Student: A histidine, the only one at this site, sits on a strand among mostly hydrophobic neighbours. It belongs to our target, a winged helix-turn-helix transcriptional regulator from Rhodobacterales, possibly just one domain of it.

The target sequence is: MLDDSDRRLLRHLQADPEQSMAALSTATGIPVATCYKRRDRLREQGVLRGQRMVLNWPALGFTVEVSLRVTLDKTNPRAFDEFLTAARDVPEVTEIQTFLGRVDVRLTVIARTMPHYQEIYRARILTLPHIADIEALMHVATIKDAEALPI

The starting design, an 81-residue minibinder, is: SKEERKKEARKKIKEVYEFAKEEMKEYGVDNLDDLLVEALEYLKNYEGDDISWRFRFNKKGKSAKFAIIFGDKVFEVSGSQ

The predicted pose of the binder on its target:
Amino acid sequence: MLDDSDRRLLRHLQADPEQSMAALSTATGIPVATCYKRRDRLREQGVLRGQRMVLNWPALGFTVEVSLRVTLDKTNPRAFDEFLTAARDVPEVTEIQTFLGRVDVRLTVIARTMPHYQEIYRARILTLPHIADIEALMHVATIKDAEALPI
Amino acid sequence: SKEERKKEARKKIKEVYEFAKEEMKEYGVDNLDDLLVEALEYLKNYEGDDISWRFRFNKKGKSAKFAIIFGDKVFEVSGSQ
Repeated sequence: MLDDSDRRLLRHLQADPEQSMAALSTATGIPVATCYKRRDRLREQGVLRGQRMVLNWPALGFTVEVSLRVTLDKTNPRAFDEFLTAARDVPEVTEIQTFLGRVDVRLTVIARTMPHYQEIYRARILTLPHIADIEALMHVATIKDAEALPI
Repeated sequence: SKEERKKEARKKIKEVYEFAKEEMKEYGVDNLDDLLVEALEYLKNYEGDDISWRFRFNKKGKSAKFAIIFGDKVFEVSGSQ
């Protein structure tokens, strides 16, 4: 579906999404009119979903990030549905994934400080339904956070 | 720098200790001060940057664990109600 010119265009758009179409044309070697046409087609096809500002959370005071590994008490057949419904409503939960195995759900929780995390944990996490076990892994450092796809 | 990274790690370890102290109260754990001392002493000569911590509890009954982890080295306490 994607040809080599599409891939070249996407690589440069990932690297500098705010460049002019003239700059993109120069960088890719693709004529400006073709850059417009290909970008529009990639948007229509849903390959290029948009762009958004990426914020530096630590600079905004979000200095705590915790990965929660949750095992649910599945004696109630609605445990997953009820847990996930409630977890989606917690503003400080930024990611939710489900798994097959001993761990059922992983949540990523952000907070400004450890006391703030403790408040969130007690008020909004421990109150979620059907929890059997929680294991929390608190980040000290992020070594790699790749934002570009290897295309 | 190494010294700046150790300063930040020391600060975070103390913060996590305070969290664990409060959360582990009901499980009869009274050796968290010893864990903190051991972890901070180990940090003095630790050359890696692979430091993490883990808190785990079994909500149905009765037990909790807390650990500070330096690579393969684990400082852990546990308790039960």

What kind of evidence do we have?

Tutor: Every structure and outcome here is a computed prediction, and none is a laboratory measurement.

Student: What do Ile51Val and Arg54Lys do in the binder's first strand?

Tutor: Neither original residue has known partners, since the starting design cannot be placed reliably on the target. Predicted binding is unchanged. These conservative mutations leave the placement just as uncertain.

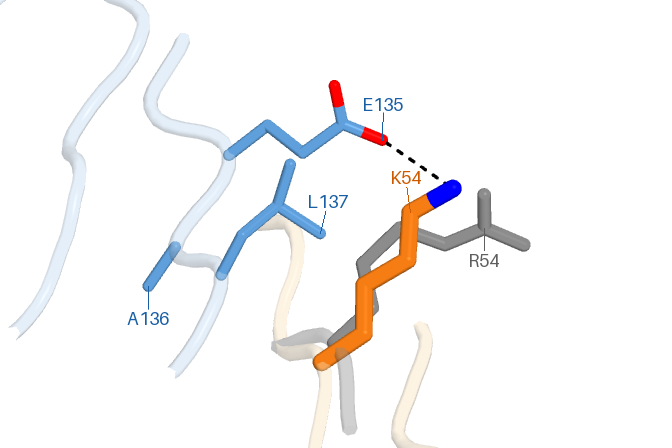
Arg54Lys near target Glu135, Ala136 and Leu137, with the old side chain gray, the new one orange and target residues blue. The close-ups each come from a single predicted structure, whose polar contacts are dashed; the text goes by what most predictions agree on, which may be fewer bonds.

Student: And Glu22Tyr, in the first helix, with Arg54Leu?

Tutor: Again there are no dependable contacts to start from, and predicted binding stays about level. Trading charges for greasier side chains here yields no settled complex, so we keep the starting design.

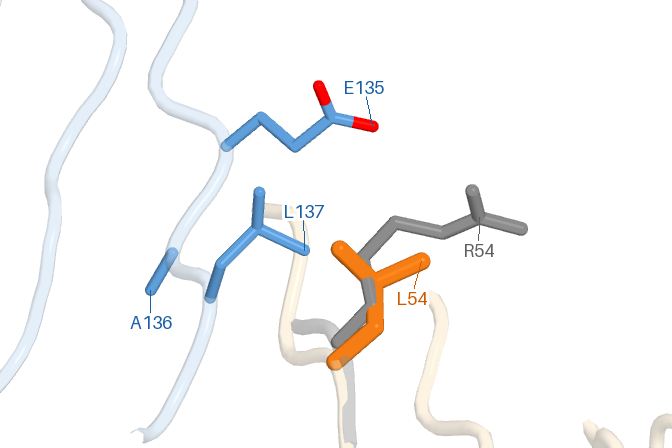
Arg54Leu near target Glu135, Ala136 and Leu137.

Student: What about Ser52Trp and Trp53Phe, neighbours with no defined contacts on that strand?

Tutor: The result is a better predicted binder and becomes the working design. Trp52 lies against target Leu137, Met138 and His139. Phe53 touches target Met138 and Val140 and forms a backbone hydrogen bond with Met138. Adjacent strand residues face opposite ways, so rings on both faces probably help the two strands pair, though neither mutation can be credited alone.

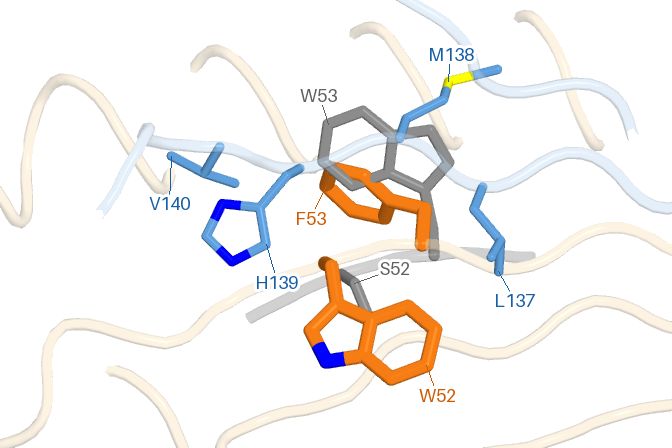
Ser52Trp and Trp53Phe beside target Leu137, Met138, His139 and Val140.

Student: How do Arg5Thr and Phe57Arg compare with that?

Tutor: Arg5, in the first helix, has no lasting partner, while Phe57 makes only a backbone hydrogen bond to target Ile134. Predicted binding is greatly improved, and both mutations join the working design. Thr5 rests on target Ile143, as binder Lys6 and Tyr46 now do. Arg57 keeps the backbone bond, lies against target Leu126 and Ile134, and hydrogen-bonds to Tyr121. A few contacts along the middle disappear, but securing both ends of the interface may outweigh that.

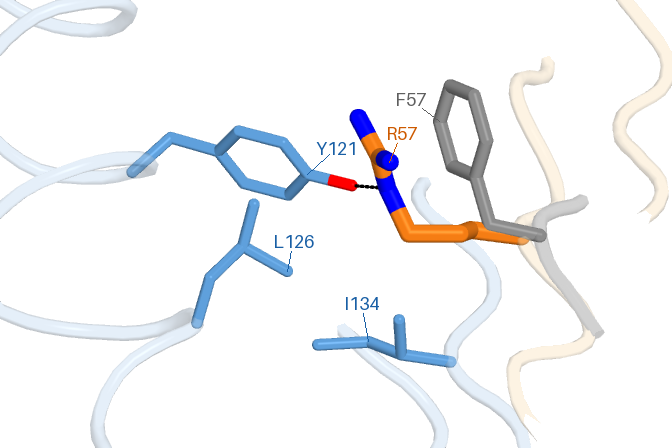
Phe57Arg with target Tyr121, Leu126 and Ile134.

Student: Suppose we combine Ile51Glu with Arg57Phe?

Tutor: Ile51 covers target Val140 and Ile143 and makes backbone bonds to Val140 and Ala141, and Arg57 has the contacts just described. This pair is predicted to weaken binding severely. The binder no longer has a reliable placement. Since an earlier design docks with Phe57, I suspect the charge introduced against a hydrophobic patch, although losing the arginine may contribute.

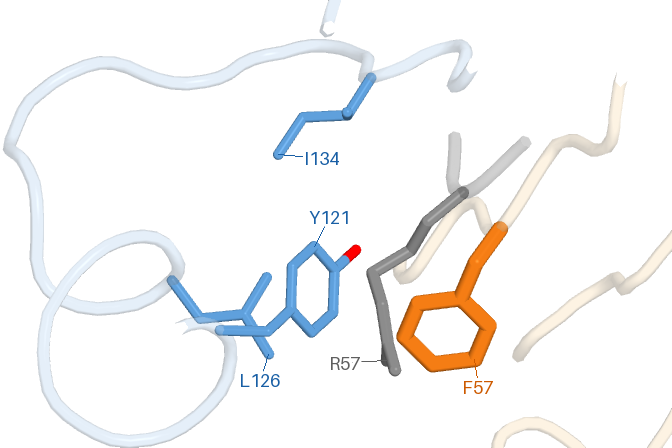
Arg57Phe near target Tyr121, Leu126 and Ile134.

Student: What happens with Lys12Arg, Gly28Asp and Lys59Leu?

Tutor: Lys12, in the first helix, touches target Val140. Gly28 sits in a loop without steady target contact. Lys59, in the loop after the strand, touches target Ile131 and hydrogen-bonds to the backbones of Leu126 and Ala132.

Together they are predicted to strengthen binding, and the working design takes all three. Arg12 adds packing on target Met138 and a hydrogen bond to the Thr63 backbone. Leu59 gives up the Leu126 bond but keeps the rest, and Asp28 makes no steady contact. Binder Phe19 and Glu22 also gain contacts with target Gln118 and Arg122, respectively. Arginine's reach is a plausible reason, but it is not isolated.

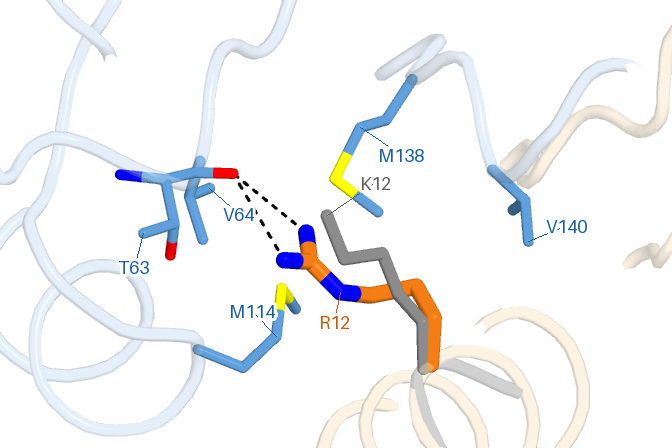
Lys12Arg among target Thr63, Val64, Met114, Met138 and Val140.

Student: Where do Arg12Phe and Asp50Val lead?

Tutor: Besides those Arg12 contacts, they affect Asp50, early in the strand, which hydrogen-bonds to target His139 and Thr142. Predicted binding is sharply reduced. Phe12 touches target Met114 and Val140 but cannot bond to Thr63, and Val50 has no stable partner. Hydrophobic contact apparently fails to replace those polar links.

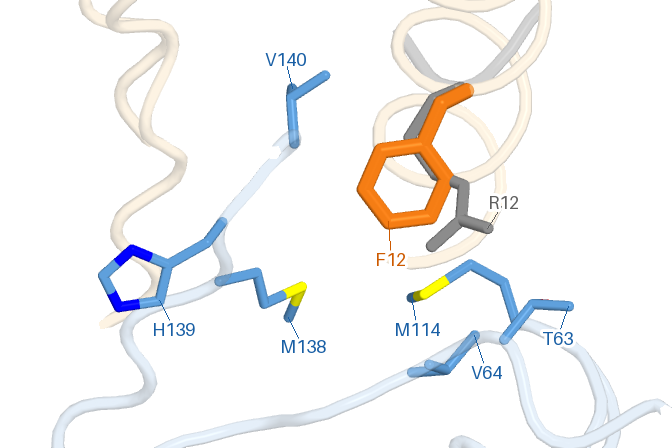
Arg12Phe among target Thr63, Met114, Met138 and Val140.

Student: What of Lys2Leu and Leu59Ile?

Tutor: Lys2, at the start of the helix, leans on target Ile143, and Leu59 on Ile131. Predicted binding hardly moves, so neither is kept. Leu2 only grazes its partner, while Ile59 holds target Ile131, adds packing on Ala132 and retains the backbone bond. Position 59 seems comfortable with either isomer.

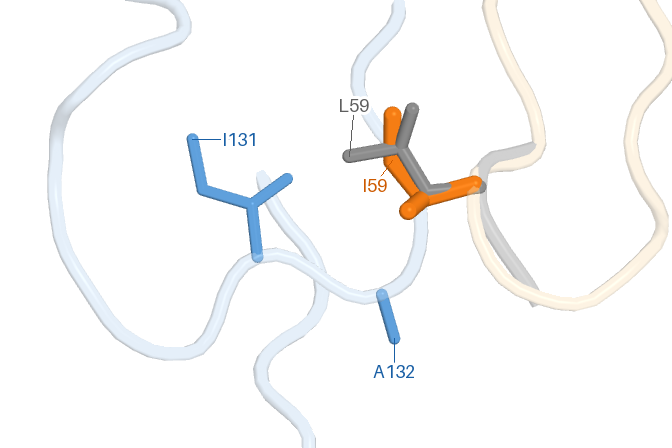
Leu59Ile beside target Ile131 and Ala132.

Student: And Glu22Met with Lys60Arg?

Tutor: Glu22 touches target Gln118 and forms a salt bridge with Arg122. Lys60, in the loop, bonds to target Ala132 through its backbone. There is no real change in predicted binding, and the working design stands. Met22 keeps only the Gln118 contact, while Arg60 adds a salt bridge to target Asp73. The loss and gain may cancel, or both may be minor.

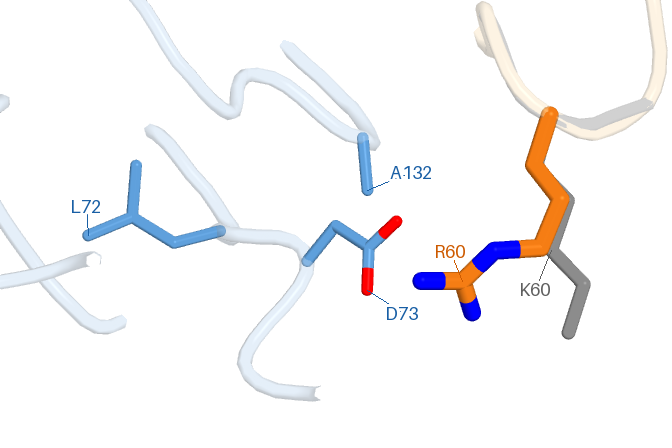
Lys60Arg near target Leu72, Asp73 and Ala132.

Student: How does the binder respond to Glu23Asp and Phe55His?

Tutor: Glu23, on the helix, hydrogen-bonds to target Gln118, lies against Tyr121 and forms a salt bridge with Arg122. Phe55 pairs its backbone with target Ala136. This design is a poorer predicted binder. His55 preserves the pairing, but Asp23 merely brushes target Gln118 and Tyr121, and both it and binder Glu22 lose Arg122. Aspartate is one carbon shorter and probably cannot span all three partners, though histidine may also cost something.

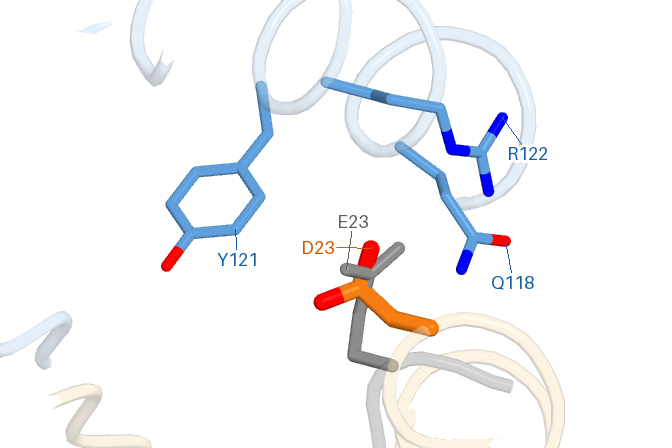
Glu23Asp facing target Gln118, Tyr121 and Arg122.

Student: What if Glu23Asp comes with Leu43Gln instead?

Tutor: Leu43, in the second helix, has only a glancing contact with target Ile143. Predicted binding is reduced by a wide margin. Asp23 manages the bridge to target Arg122 here, but loses Gln118 and Tyr121. Gln43 has no steady contact, and binder Thr5 and Lys6 leave target Ile143. Replacing the leucine may disturb the binder's own packing, on top of the shorter reach at position 23.

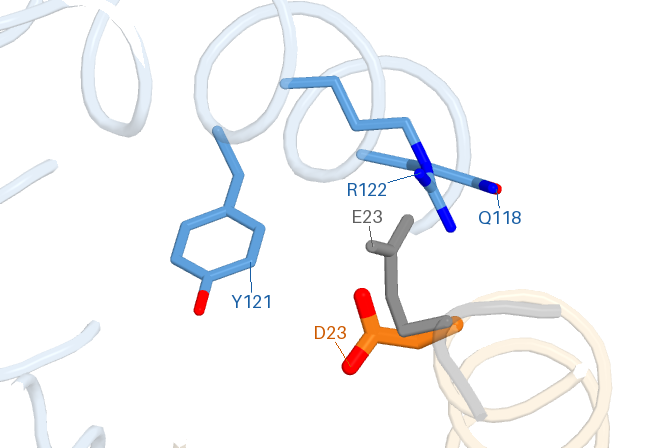
Glu23Asp with target Gln118, Tyr121 and Arg122.

Student: What do Arg56Lys and Arg57Gln do?

Tutor: Arg56 forms a salt bridge with target Asp133 and touches Glu135, but sits near the like-charged Arg102. Arg57 bonds to target Tyr121 and the Ile134 backbone, and touches Leu126. Predicted binding is essentially unchanged, so both arginines stay. Lys56 keeps the salt bridge, and Gln57 keeps both hydrogen bonds while packing on target Tyr121. That suggests position 57 needs hydrogen bonding more than charge.

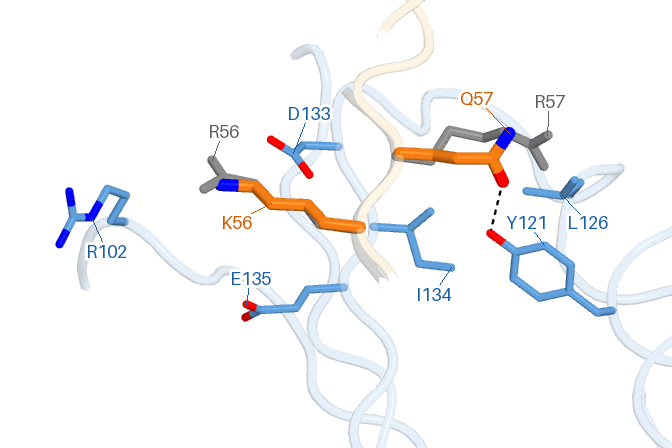
Arg56Lys and Arg57Gln near target Arg102, Tyr121, Leu126, Asp133, Ile134 and Glu135.

Student: How about Ala9Glu and Phe53Tyr?

Tutor: Ala9, in the first helix, lightly touches target Val140, Ala141 and Ile143, and Phe53 sits on Met138. The pair is predicted to weaken binding. Tyr53 keeps its contacts and reaches target Met114, but Glu9 only skims Val140, and binder Thr5, Lys6 and Tyr46 all lose target Ile143. A larger, charged residue may push the helix off that hydrophobic patch, though the tyrosine's hydroxyl could share the blame.

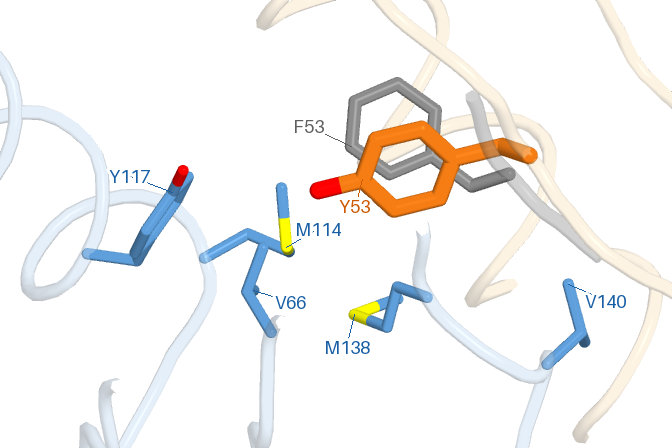
Phe53Tyr among target Val66, Met114, Tyr117, Met138 and Val140.

Student: And Phe53Thr together with Arg56Lys?

Tutor: These replace the ring on target Met138 and the arginine paired with Asp133. The design is a much poorer predicted binder. Lys56 still makes the salt bridge, whereas Thr53 keeps its backbone bond but no longer packs on target Met138. Because Lys56 is tolerated alongside Gln57, the missing ring is the likelier cause.

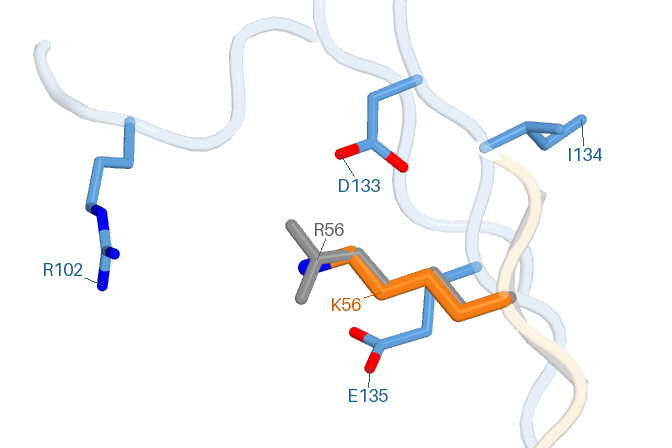
Arg56Lys near target Arg102, Asp133, Ile134 and Glu135.

Student: What does Phe53Thr do alongside Trp52Tyr?

Tutor: Trp52 spans target Leu137, Met138 and His139, next to Phe53 on Met138. Predicted binding is reduced. Tyr52 covers only target Leu137, and Thr53 again offers just its backbone. Smaller side chains probably leave too much of the strand uncovered, but the contacts do not explain why this loss is milder than the previous one.

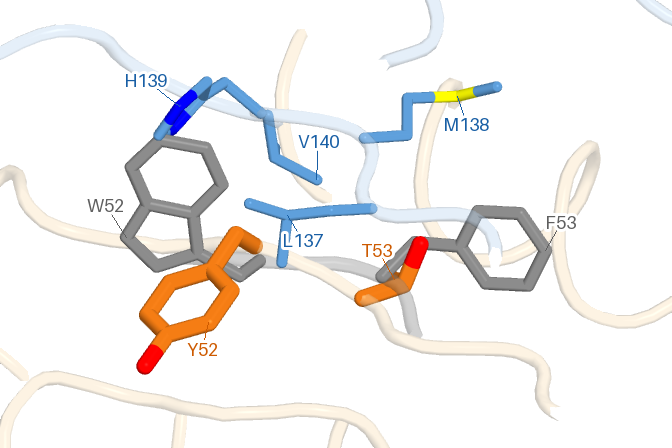
Trp52Tyr and Phe53Thr beside target Leu137, Met138, His139 and Val140.

Student: What about Thr5Ser, Glu22Ile and Trp52Ala?

Tutor: Thr5 touches target Ile143, Glu22 meets Gln118 and Arg122, and Trp52 covers Leu137 through His139. These mutations are predicted to weaken binding greatly. Ser5 loses its partner, Ile22 retains only target Gln118, and Ala52 scarcely reaches Leu137 and Met138. An earlier design tolerates losing the position 22 salt bridge, so I suspect the lost packing, especially the tryptophan's.

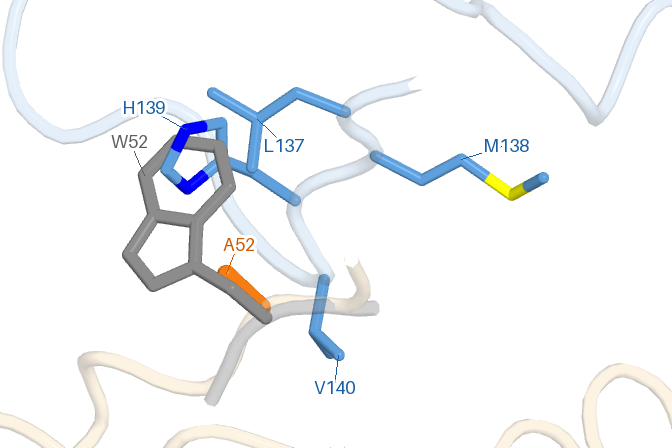
Trp52Ala beside target Leu137, Met138, His139 and Val140.

Student: And Arg54Leu with Lys60Arg?

Tutor: Arg54 lies against target Glu135 and Leu137, and Lys60 has its backbone bond to Ala132. Predicted binding stays much the same. Leu54 touches the same pair, suggesting that charge matters little there. Arg60 keeps the backbone bond, without the earlier bridge to target Asp73. Neither mutation is adopted.

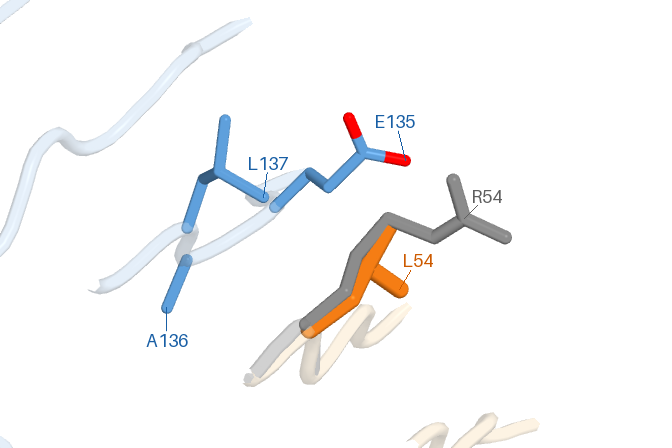
Arg54Leu beside target Glu135, Ala136 and Leu137.

Student: Which design comes out best overall?

Tutor: The working design carrying Arg5Thr, Lys12Arg, Gly28Asp, Ser52Trp, Trp53Phe, Phe57Arg and Lys59Leu. It is a far better predicted binder than the start, with a confidently modelled interface.

Its sequence is: SKEETKKEARKRIKEVYEFAKEEMKEYDVDNLDDLLVEALEYLKNYEGDDIWFRFRRNLKGKSAKFAIIFGDKVFEVSGSQ

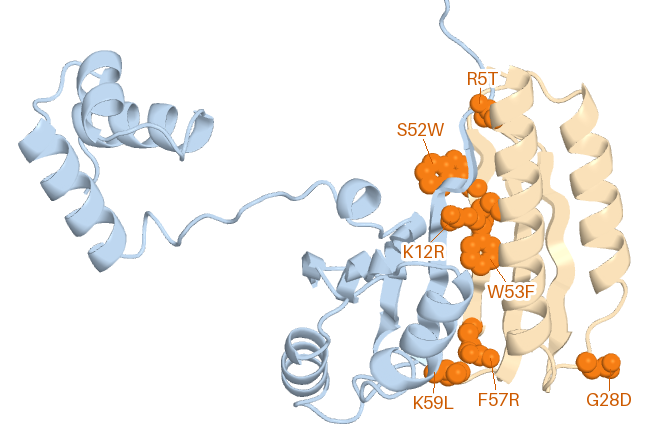
The whole final complex, with the target pale blue, the binder pale orange and side chains that differ from the start as orange spheres.

Student: So what does this target want from a binder?

Tutor: The predictions favor a strand that pairs with the target's backbone from Ala132 to Ala141, with a helix alongside. On the binder's strand, they favor Asp50 for hydrogen bonds, hydrophobic Ile51, large rings at 52 and 53, a positive charge at 56 and a long hydrogen-bonding side chain at 57. On its helix, they favor Thr5 against target Ile143, Arg12 reaching Thr63, Phe19 against the target's helix, and Glu23 spanning Gln118, Tyr121 and Arg122. Binder positions 22, 54, 59 and 60 appear more forgiving.

Most of this is inferred from combined mutations. With that caution, the predictions argue against shrinking binder residues 23, 52 or 53, placing acids at 9 or 51, making 43 polar, or trading the hydrogen bonds at 12 and 50 for hydrophobic side chains.